# Side-chain replacements in a minibinder against CheX

The target is the chemotaxis protein CheX from Angelakisella massiliensis.

Target sequence: MSIHQEVHCVLDRSMQDITKRFAGIQLMKDDVGLSENVCTVHTVLEGEHRAALLLHADMALLVRLAQNVMKQETVTSQDIEDVATEYFNVLCGRVAAGFFQIAHIPSRFQTPRFRPGKFIPESKSSCRHILTYNSEKDGSMQLICVGLPPNEEKNSIMPC

Starting binder sequence: SAEKIRAVLISLARLYDGKGAEELRRLAEEGRLRGFVQVAIKYGTDSFVRIVIRRLQNDLPDNPEVKELVKILERRVAQ

Structure prediction before any mutation:
């Protein structure tokens, strides 16, 4: 199994497991696109290699996550943001652990950030993973992992 | 601090599964609810703390400790 496929498996397994455990929602891998009303939760995974990890999610699905986690039907915008942020925080922890099992290189990430709309950082990296999921009743989510360039200090190490 | 971070992650996993109400009730019955709250305050994100506030109020509405513990949690996220 290639490294690319191992990363894909970690992302997919983490997504399926955490969404089910965290919110009781069964996801299906599907190419059904996102709706017009989307939010993004994102972070940067730091370590020997840097990567952006992002979740695009239909607002309807985030509302359902919040209802399930808070155990109440009426949820506020703050509830939705808090649940989406903590859900993604748990997901990132699982992903980082999975990447450590692949490469034995520990990774860290900042507390995820929540924002309305779609967001994808500009990157020249060809290393991209895009996984799209559907909960037929509640909408779609898209998990994205994109390689990032090293921090600005890397030049001093370049002459091997 | 790795043991305390792991304890928060374990409690998080139990809180969100289908038996989450039982977990908070069990902690309360064992006299451990305050200890859980202190770990959440020290190691939890603001989002996690706000989720814990909601879950305490929804899962344990009649518990005499919950009003005090919610105030402590609210103070932490007001900073």
């Amino acid at each position: 199994m290639s490294i690319h496929q191992e990363v894909h498996c970690v992302l997919d397994r983490s997504m399926q497991d955490i969404t089910k455990r965290f919110a009781g929602i069964q996801l299906m891998k599907d190419d059904v696109g996102l709706s017009e009303n989307v939010c993004t939760v994102h972070t940067v995974l730091e370590g020997e290699h840097r990567a952006a990890l992002l979740l695009h999610a239909d607002m309807a699905l985030l509302v359902r996550l919040a209802q399930n986690v808070m155990k109440q039907e009426t949820v506020t915008s703050q509830d939705i943001e808090d649940v989406a942020t903590e859900y993604f925080n748990v997901l990132c922890g699982r992903v980082a652990a999975g990447f450590f099992q692949i490469a034995h290189i520990p990774s860290r990430f900042q507390t995820p950030r929540f924002r309305p709309g779609k967001f994808i950082p500009e990157s020249k990296s060809s290393c991209r993973h895009i996984l799209t999921y559907n909960s037929e009743k509640d909408g779609s989510m898209q998990l994205i992992c994109v390689g990032l360039p090293p921090n600005e200090e890397k030049n001093s190490i370049m002459p091997c | 601090s790795a043991e305390k971070i792991r304890a928060v992650l374990i409690s998080l996993a139990r809180l969100y599964d289908g038996k989450g109400a039982e977990e908070l009730r069990r902690l309360a019955e064992e006299g451990r609810l305050r200890g859980f709250v202190q770990v959440a305050i020290k190691y939890g994100t603001d989002s996690f703390v706000r989720i814990v506030i909601r879950r305490l109020q929804n899962d344990l509405p009649d518990n005499p400790e919950v009003k005090e513990l919610v105030k402590i949690l609210e103070r932490r996220v007001a900073q």

All structures and rankings here come from computation, not from measurement.

(1) The replacements p.Tyr16Ile, in a binder loop, and p.Phe48Gln and p.Ile51Tyr, in helix 4, give a mutant that ranks far lower than the start. Originally, Tyr16 rests against target Phe22 and Val69, Phe48 against target Glu86, and Ile51 against target Met70, Val83 and Glu86. The mutant cannot be placed reliably on CheX, and no single replacement can be blamed. The starting sequence remains the working design, on which each mutant is built and against which it is judged.

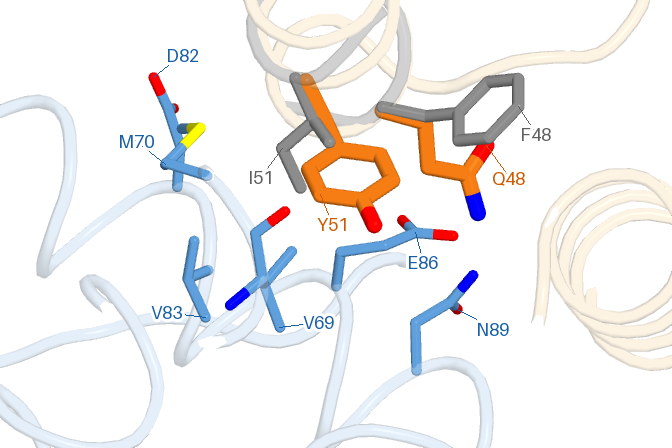
Binder p.Ile51Tyr and p.Phe48Gln are overlaid on the earlier pose, with old side chains gray, new ones orange, and target Val69, Met70, Asp82, Val83, Glu86 and Asn89 blue. Each close-up shows one of several predicted models, with close polar atoms joined by dashes; some don't hold up in repeat predictions, and the text doesn't count them.

(2) With p.Phe48Asn alone, the mutant scores far below the working design. The phenyl ring lies against target Glu86, whereas the short amide only grazes it, and binder Thr45 loses its hydrogen bond to the same glutamate. Asparagine seems to offer too little packing surface here.

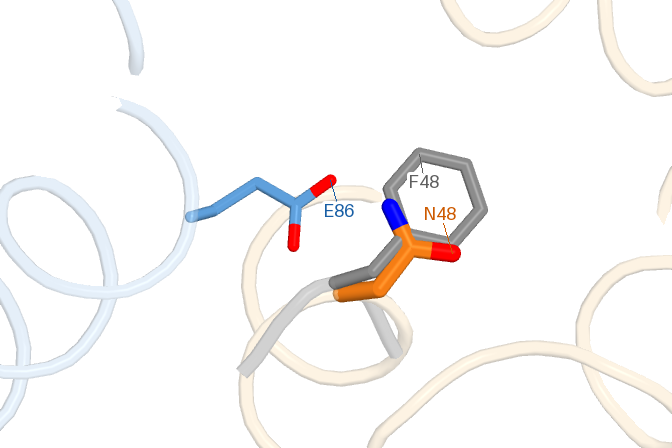
Binder p.Phe48Asn is shown beside target Glu86.

(3) Combining p.Phe48Asn, p.Arg50Glu and p.Arg55Met in helix 4 makes binding much less likely, by the model. In the working design, Arg50 forms a salt bridge with target Asp82, while Arg55 hydrogen-bonds to the backbone of target Val69 and lies along Met70 and Lys71. No dependable pose emerges for the mutant. Glu50 may repel Asp82, but p.Phe48Asn is already very costly alone.

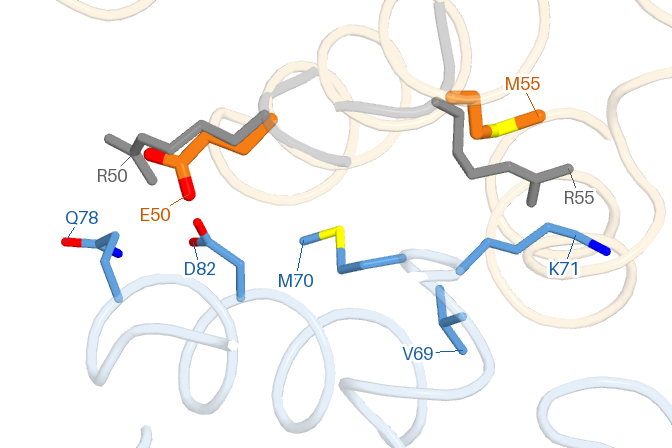
Binder p.Arg55Met and p.Arg50Glu are overlaid on the earlier pose near target Val69, Met70, Lys71 and Asp82.

(4) The helix 4 mutant p.Ser47Gly ranks far lower. Serine hydrogen-bonds to target Asp82 and fits against Asp82 and Thr85; glycine merely brushes Asp82 and Glu86. Losing the hydroxyl probably matters on this acidic surface, and glycine may also loosen the helix.

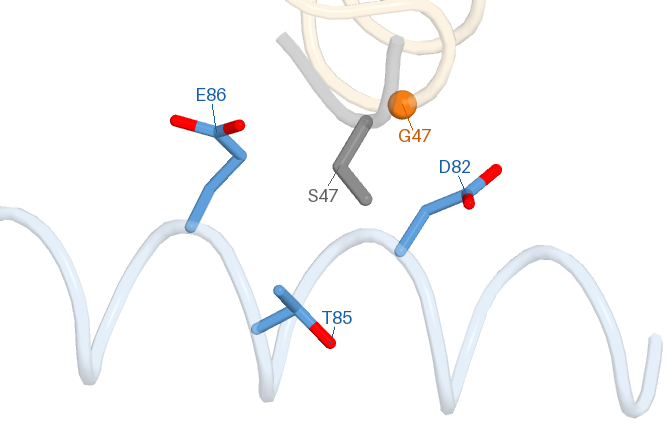
Binder p.Ser47Gly appears with target Asp82, Thr85 and Glu86.

(5) Together, p.Phe48Met, p.Arg50Glu and p.Arg55Tyr score far below the working design. The mutant's placement is uncertain, so its contacts cannot be read. An acid again replaces the salt-bridge partner of target Asp82, a plausible penalty, though inseparable from the other helix 4 changes.

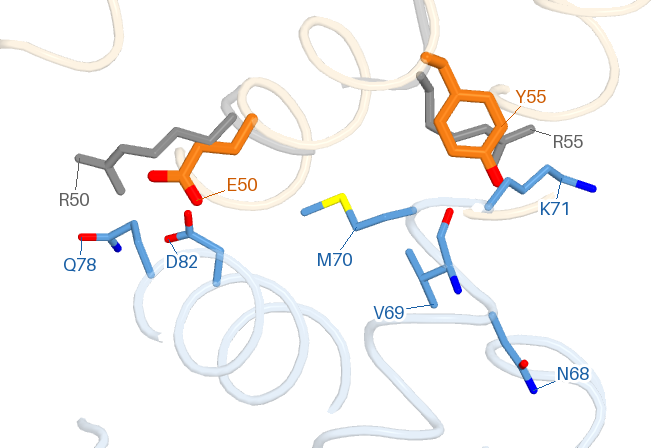
Binder p.Arg55Tyr and p.Arg50Glu are overlaid on the earlier pose near target Val69, Met70, Lys71 and Asp82.

(6) A mutant carrying p.Leu12Val in helix 1, with p.Phe48Tyr and p.Arg55Ile, ranks about level with the working design. Val12 lightly touches target Glu86 and Val90, where leucine has no lasting contact, and Tyr48 preserves the packing against Glu86. Ile55 only skims target Val69 and Met70, and binder Asn58 loses its hydrogen bonds to target Gln72 and the Met70 backbone. Removing a positive charge near target Lys71 may offset these losses. None of the replacements is kept.

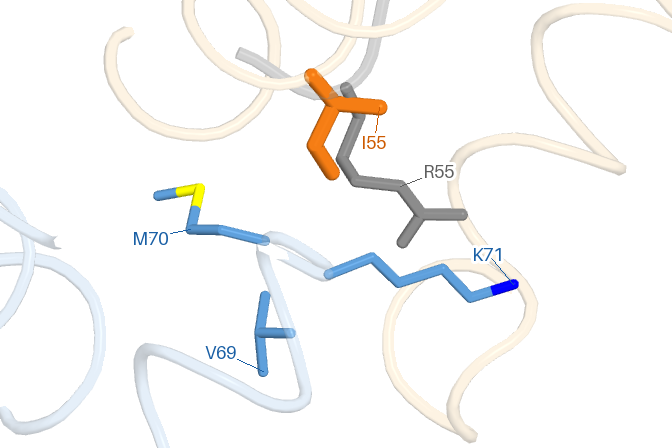
Binder p.Arg55Ile is shown with target Val69, Met70 and Lys71.

(7) The replacement p.Phe48Val leaves the ranking essentially unchanged and is not retained. Valine packs against target Glu86 as phenylalanine does, so an aromatic ring appears unnecessary. Binder Thr45 again loses its hydrogen bond to Glu86, which suggests that this loss alone does not explain the asparagine result.

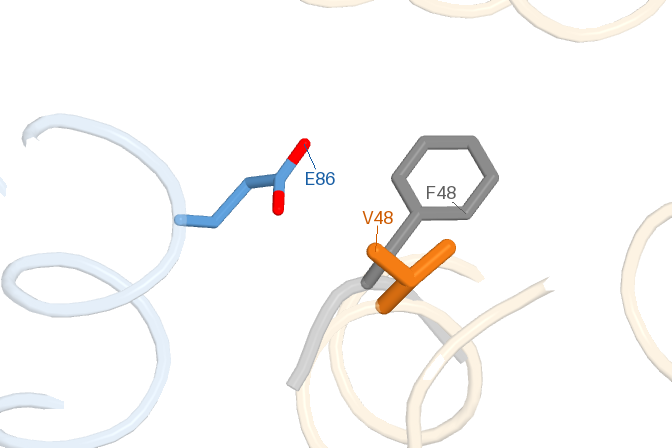
Binder p.Phe48Val is drawn beside target Glu86.

(8) The loop mutant p.Tyr16Phe scores about the same as the working design. Phenylalanine keeps the contacts with target Phe22 and Val69 and adds one with Glu86. The tyrosine hydroxyl seems dispensable against this nonpolar patch, but Tyr16 stays.

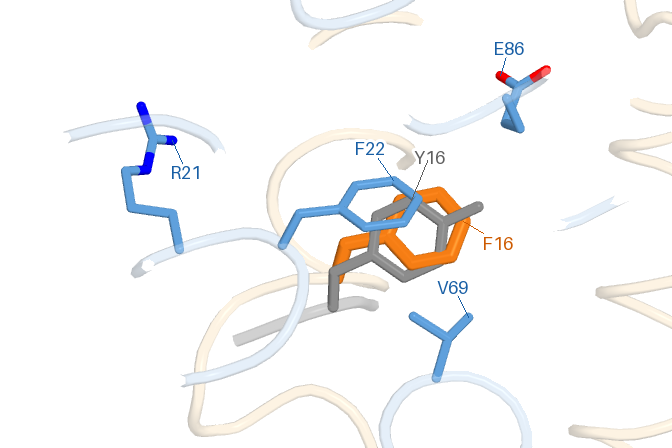
Binder p.Tyr16Phe appears among target Arg21, Phe22, Val69 and Glu86.

(9) With p.Gln38Glu in helix 3, the binder is about as likely to bind, by the model. Neither side chain makes a persistent contact with CheX, which probably explains why the added charge matters little. The replacement is set aside.

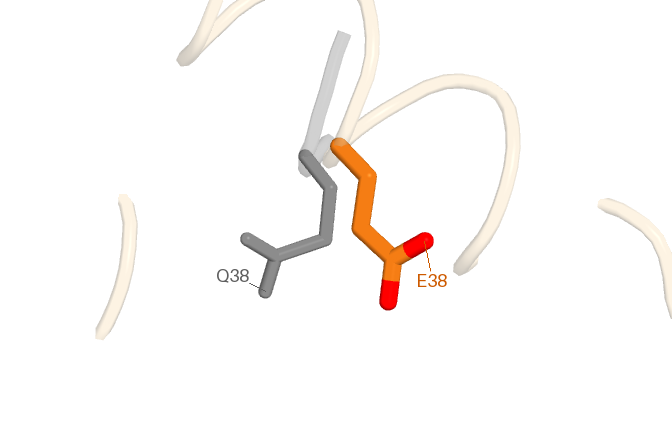
Binder p.Gln38Glu is shown with no target residue near enough to draw.

(10) On its own, p.Phe48Gln ranks higher than the working design. Glutamine keeps the packing against target Glu86 and adds a hydrogen bond to it, although binder Thr45 gives up its own. One methylene longer than asparagine, glutamine can apparently both lie along the glutamate and offer it an amide donor. This mutant becomes the working design.

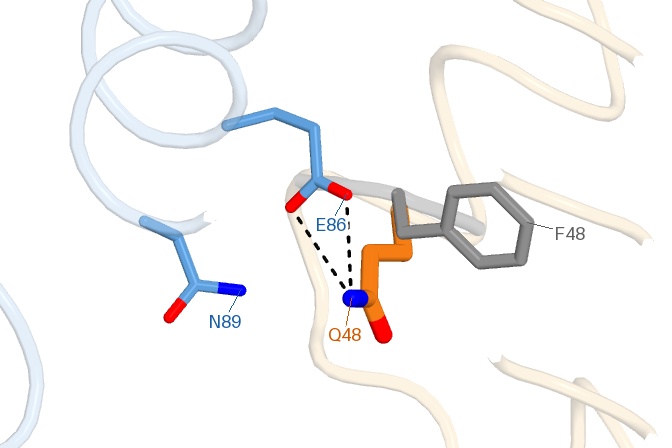
Binder p.Phe48Gln is shown with target Glu86 and Asn89.

(11) At the same position, p.Gln48Asp scores far below the new working design. Glutamine's packing and hydrogen bond with target Glu86 give way to an unresolved pose. Aspartate is short, lacks a side-chain donor and probably repels the glutamate, so Gln48 stays.

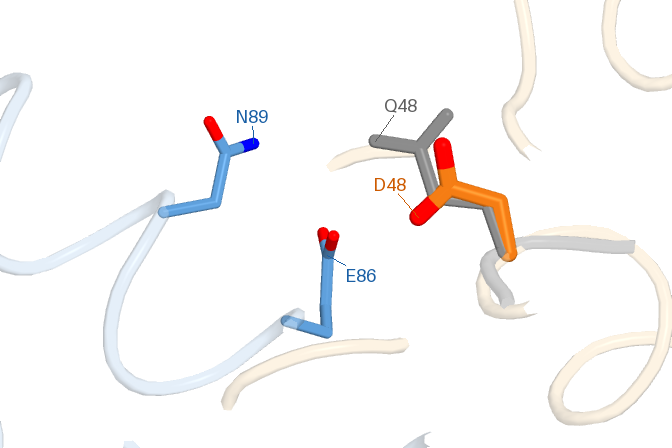
Binder p.Gln48Asp is overlaid on the earlier pose beside target Glu86 and Asn89.

(12) The helix 4 replacement p.Arg54Trp makes the design much less likely to bind, by the model. Arginine lies against target Met70 and pairs with Asp79, while the mutant finds no reliable position. Tryptophan might suit methionine, but it cannot supply the salt bridge, and its rigid ring may fit poorly.

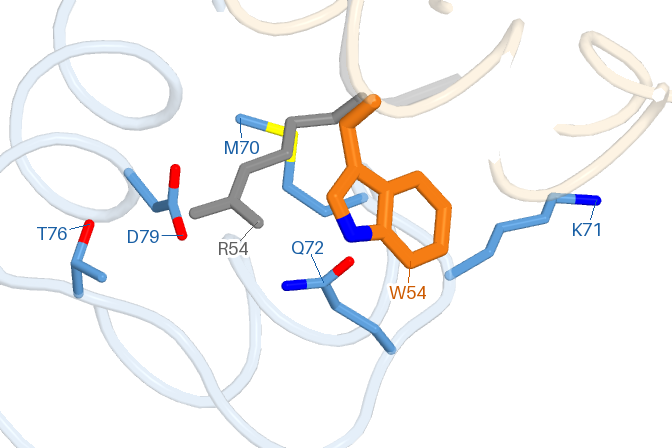
Binder p.Arg54Trp is overlaid on the earlier pose near target Met70, Lys71, Gln72, Thr76 and Asp79.

(13) The mutant p.Ile51Trp ranks far lower. Isoleucine nestles among target Met70, Asp82, Val83 and Glu86, and with tryptophan the model settles on no clear arrangement. This enclosed site probably lacks room for an indole ring. Crowding could also apply to Tyr51 in the first mutant.

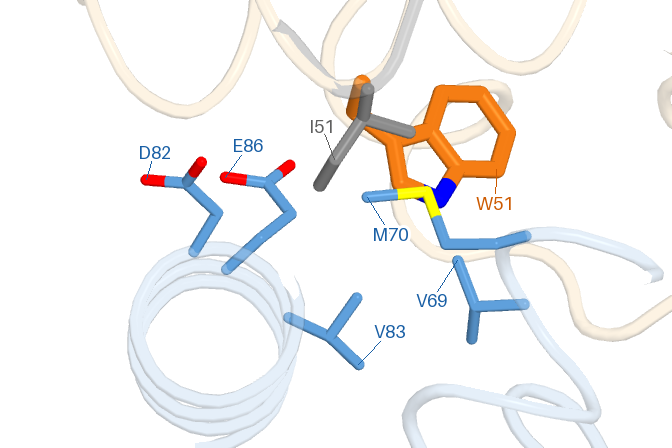
Binder p.Ile51Trp is overlaid on the earlier pose among target Val69, Met70, Asp82, Val83 and Glu86.

(14) Combining p.Ala7Glu in helix 1, p.Thr45Ser in a loop and p.Gln48Phe in helix 4 gives a mutant that scores far above the working design. Position 7 has no lasting target contact before or after. Ser45 hydrogen-bonds to target Glu86, which Thr45 no longer does, and the restored Phe48 packs against Glu86 without glutamine's hydrogen bond. The binder also shifts: its Leu15 takes over target Phe22 and Val69 from Tyr16, Tyr16 loses a hydrogen bond to Glu86, and Ser47 gains contact with target Thr85. This new seating may explain the gain, but no replacement can be credited individually. All three are carried forward in the working design.

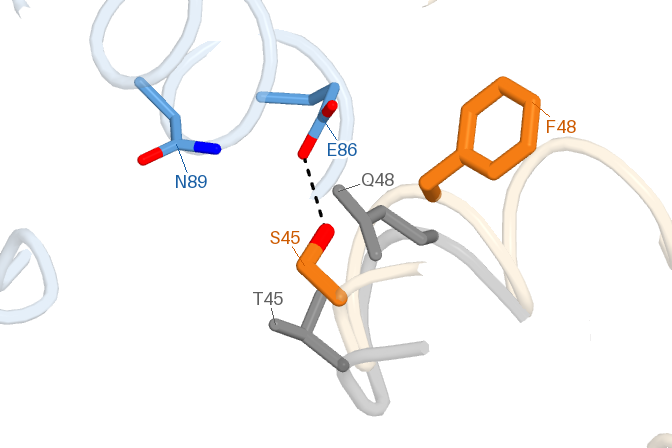
Binder p.Gln48Phe and p.Thr45Ser appear with target Glu86 and Asn89.

(15) With p.Ile51Arg, the mutant scores far below this working design. Isoleucine still sits among target Met70, Asp82, Val83 and Glu86, whereas arginine yields no trustworthy pose. Despite the nearby acids, the site seems to need a compact hydrophobic group, and burying a charge against methionine and valine is probably costly.

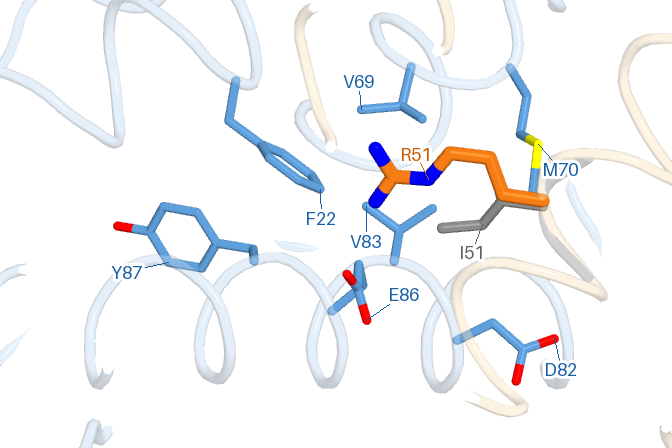
Binder p.Ile51Arg is overlaid on the earlier pose among target residues including Met70, Asp82, Val83 and Glu86.

(16) The replacement p.Arg50Tyr ranks far lower. The salt bridge to target Asp82 disappears, and tyrosine instead meets target Thr111 as the binder moves. Binder Leu15 leaves target Phe22 and Val69, Ser45 switches its hydrogen bond from target Glu86 to Asn89, and binder Arg14 packs against target Met70 and bonds to its backbone. These new contacts apparently do not compensate, suggesting that Arg50 helps hold helix 4 in register.

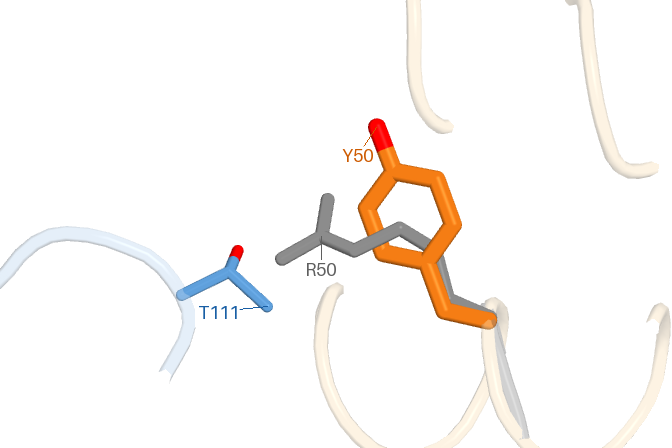
Binder p.Arg50Tyr is shown beside target Thr111, with the old binder overlaid on the new pose.

(17) By the model, the helix 4 mutant p.Asn58Gln is much less likely to bind. Asparagine rests against target Gln72, while the glutamine mutant has no well-defined placement. That modest contact does not explain so large an effect from one added methylene. Asn58 is retained.

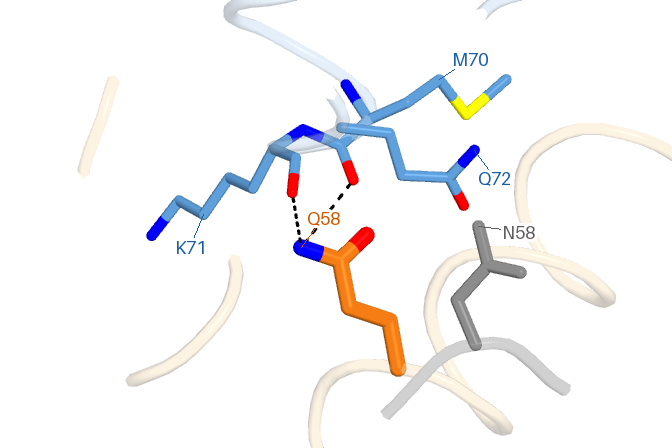
Binder p.Asn58Gln is overlaid on the earlier pose near target Met70, Lys71 and Gln72.

The best design overall is mutant 14, which ranks far higher than the start and has a confidently predicted interface. Because position 48 returns to phenylalanine, it differs from the start only by p.Ala7Glu and p.Thr45Ser.

Final binder sequence: SAEKIREVLISLARLYDGKGAEELRRLAEEGRLRGFVQVAIKYGSDSFVRIVIRRLQNDLPDNPEVKELVKILERRVAQ

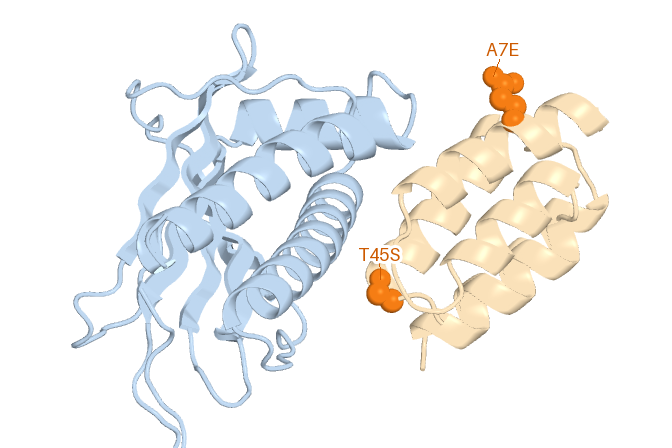
The final complex shows CheX in pale blue and the binder in pale orange, with the side chains from p.Ala7Glu and p.Thr45Ser as orange spheres.

The predictions favor a binder whose helix 4 matches the acidic face of CheX around a compact hydrophobic center. Binder Ile51 fits against target Met70 and Val83, Arg50 and Arg54 pair with target Asp82 and Asp79 respectively, and the small hydroxyl side chains of Ser45 and Ser47 bond to target Glu86. Position 48 appears to need packing against Glu86: phenylalanine and valine serve, and glutamine ranks higher in the starting background but is untested alongside Ser45.

Around this core, binder Leu15 covers target Phe22 and Val69, binder Asp17 and the Arg14 backbone engage target Arg21, and binder Arg55 and Asn58 meet the target stretch from Val69 to Gln72. The predictions disfavor bulk or charge at binder position 51, short polar or acidic side chains at 48, glycine at 47, aromatic rings in place of the arginines at 50 and 54, and glutamine at 58.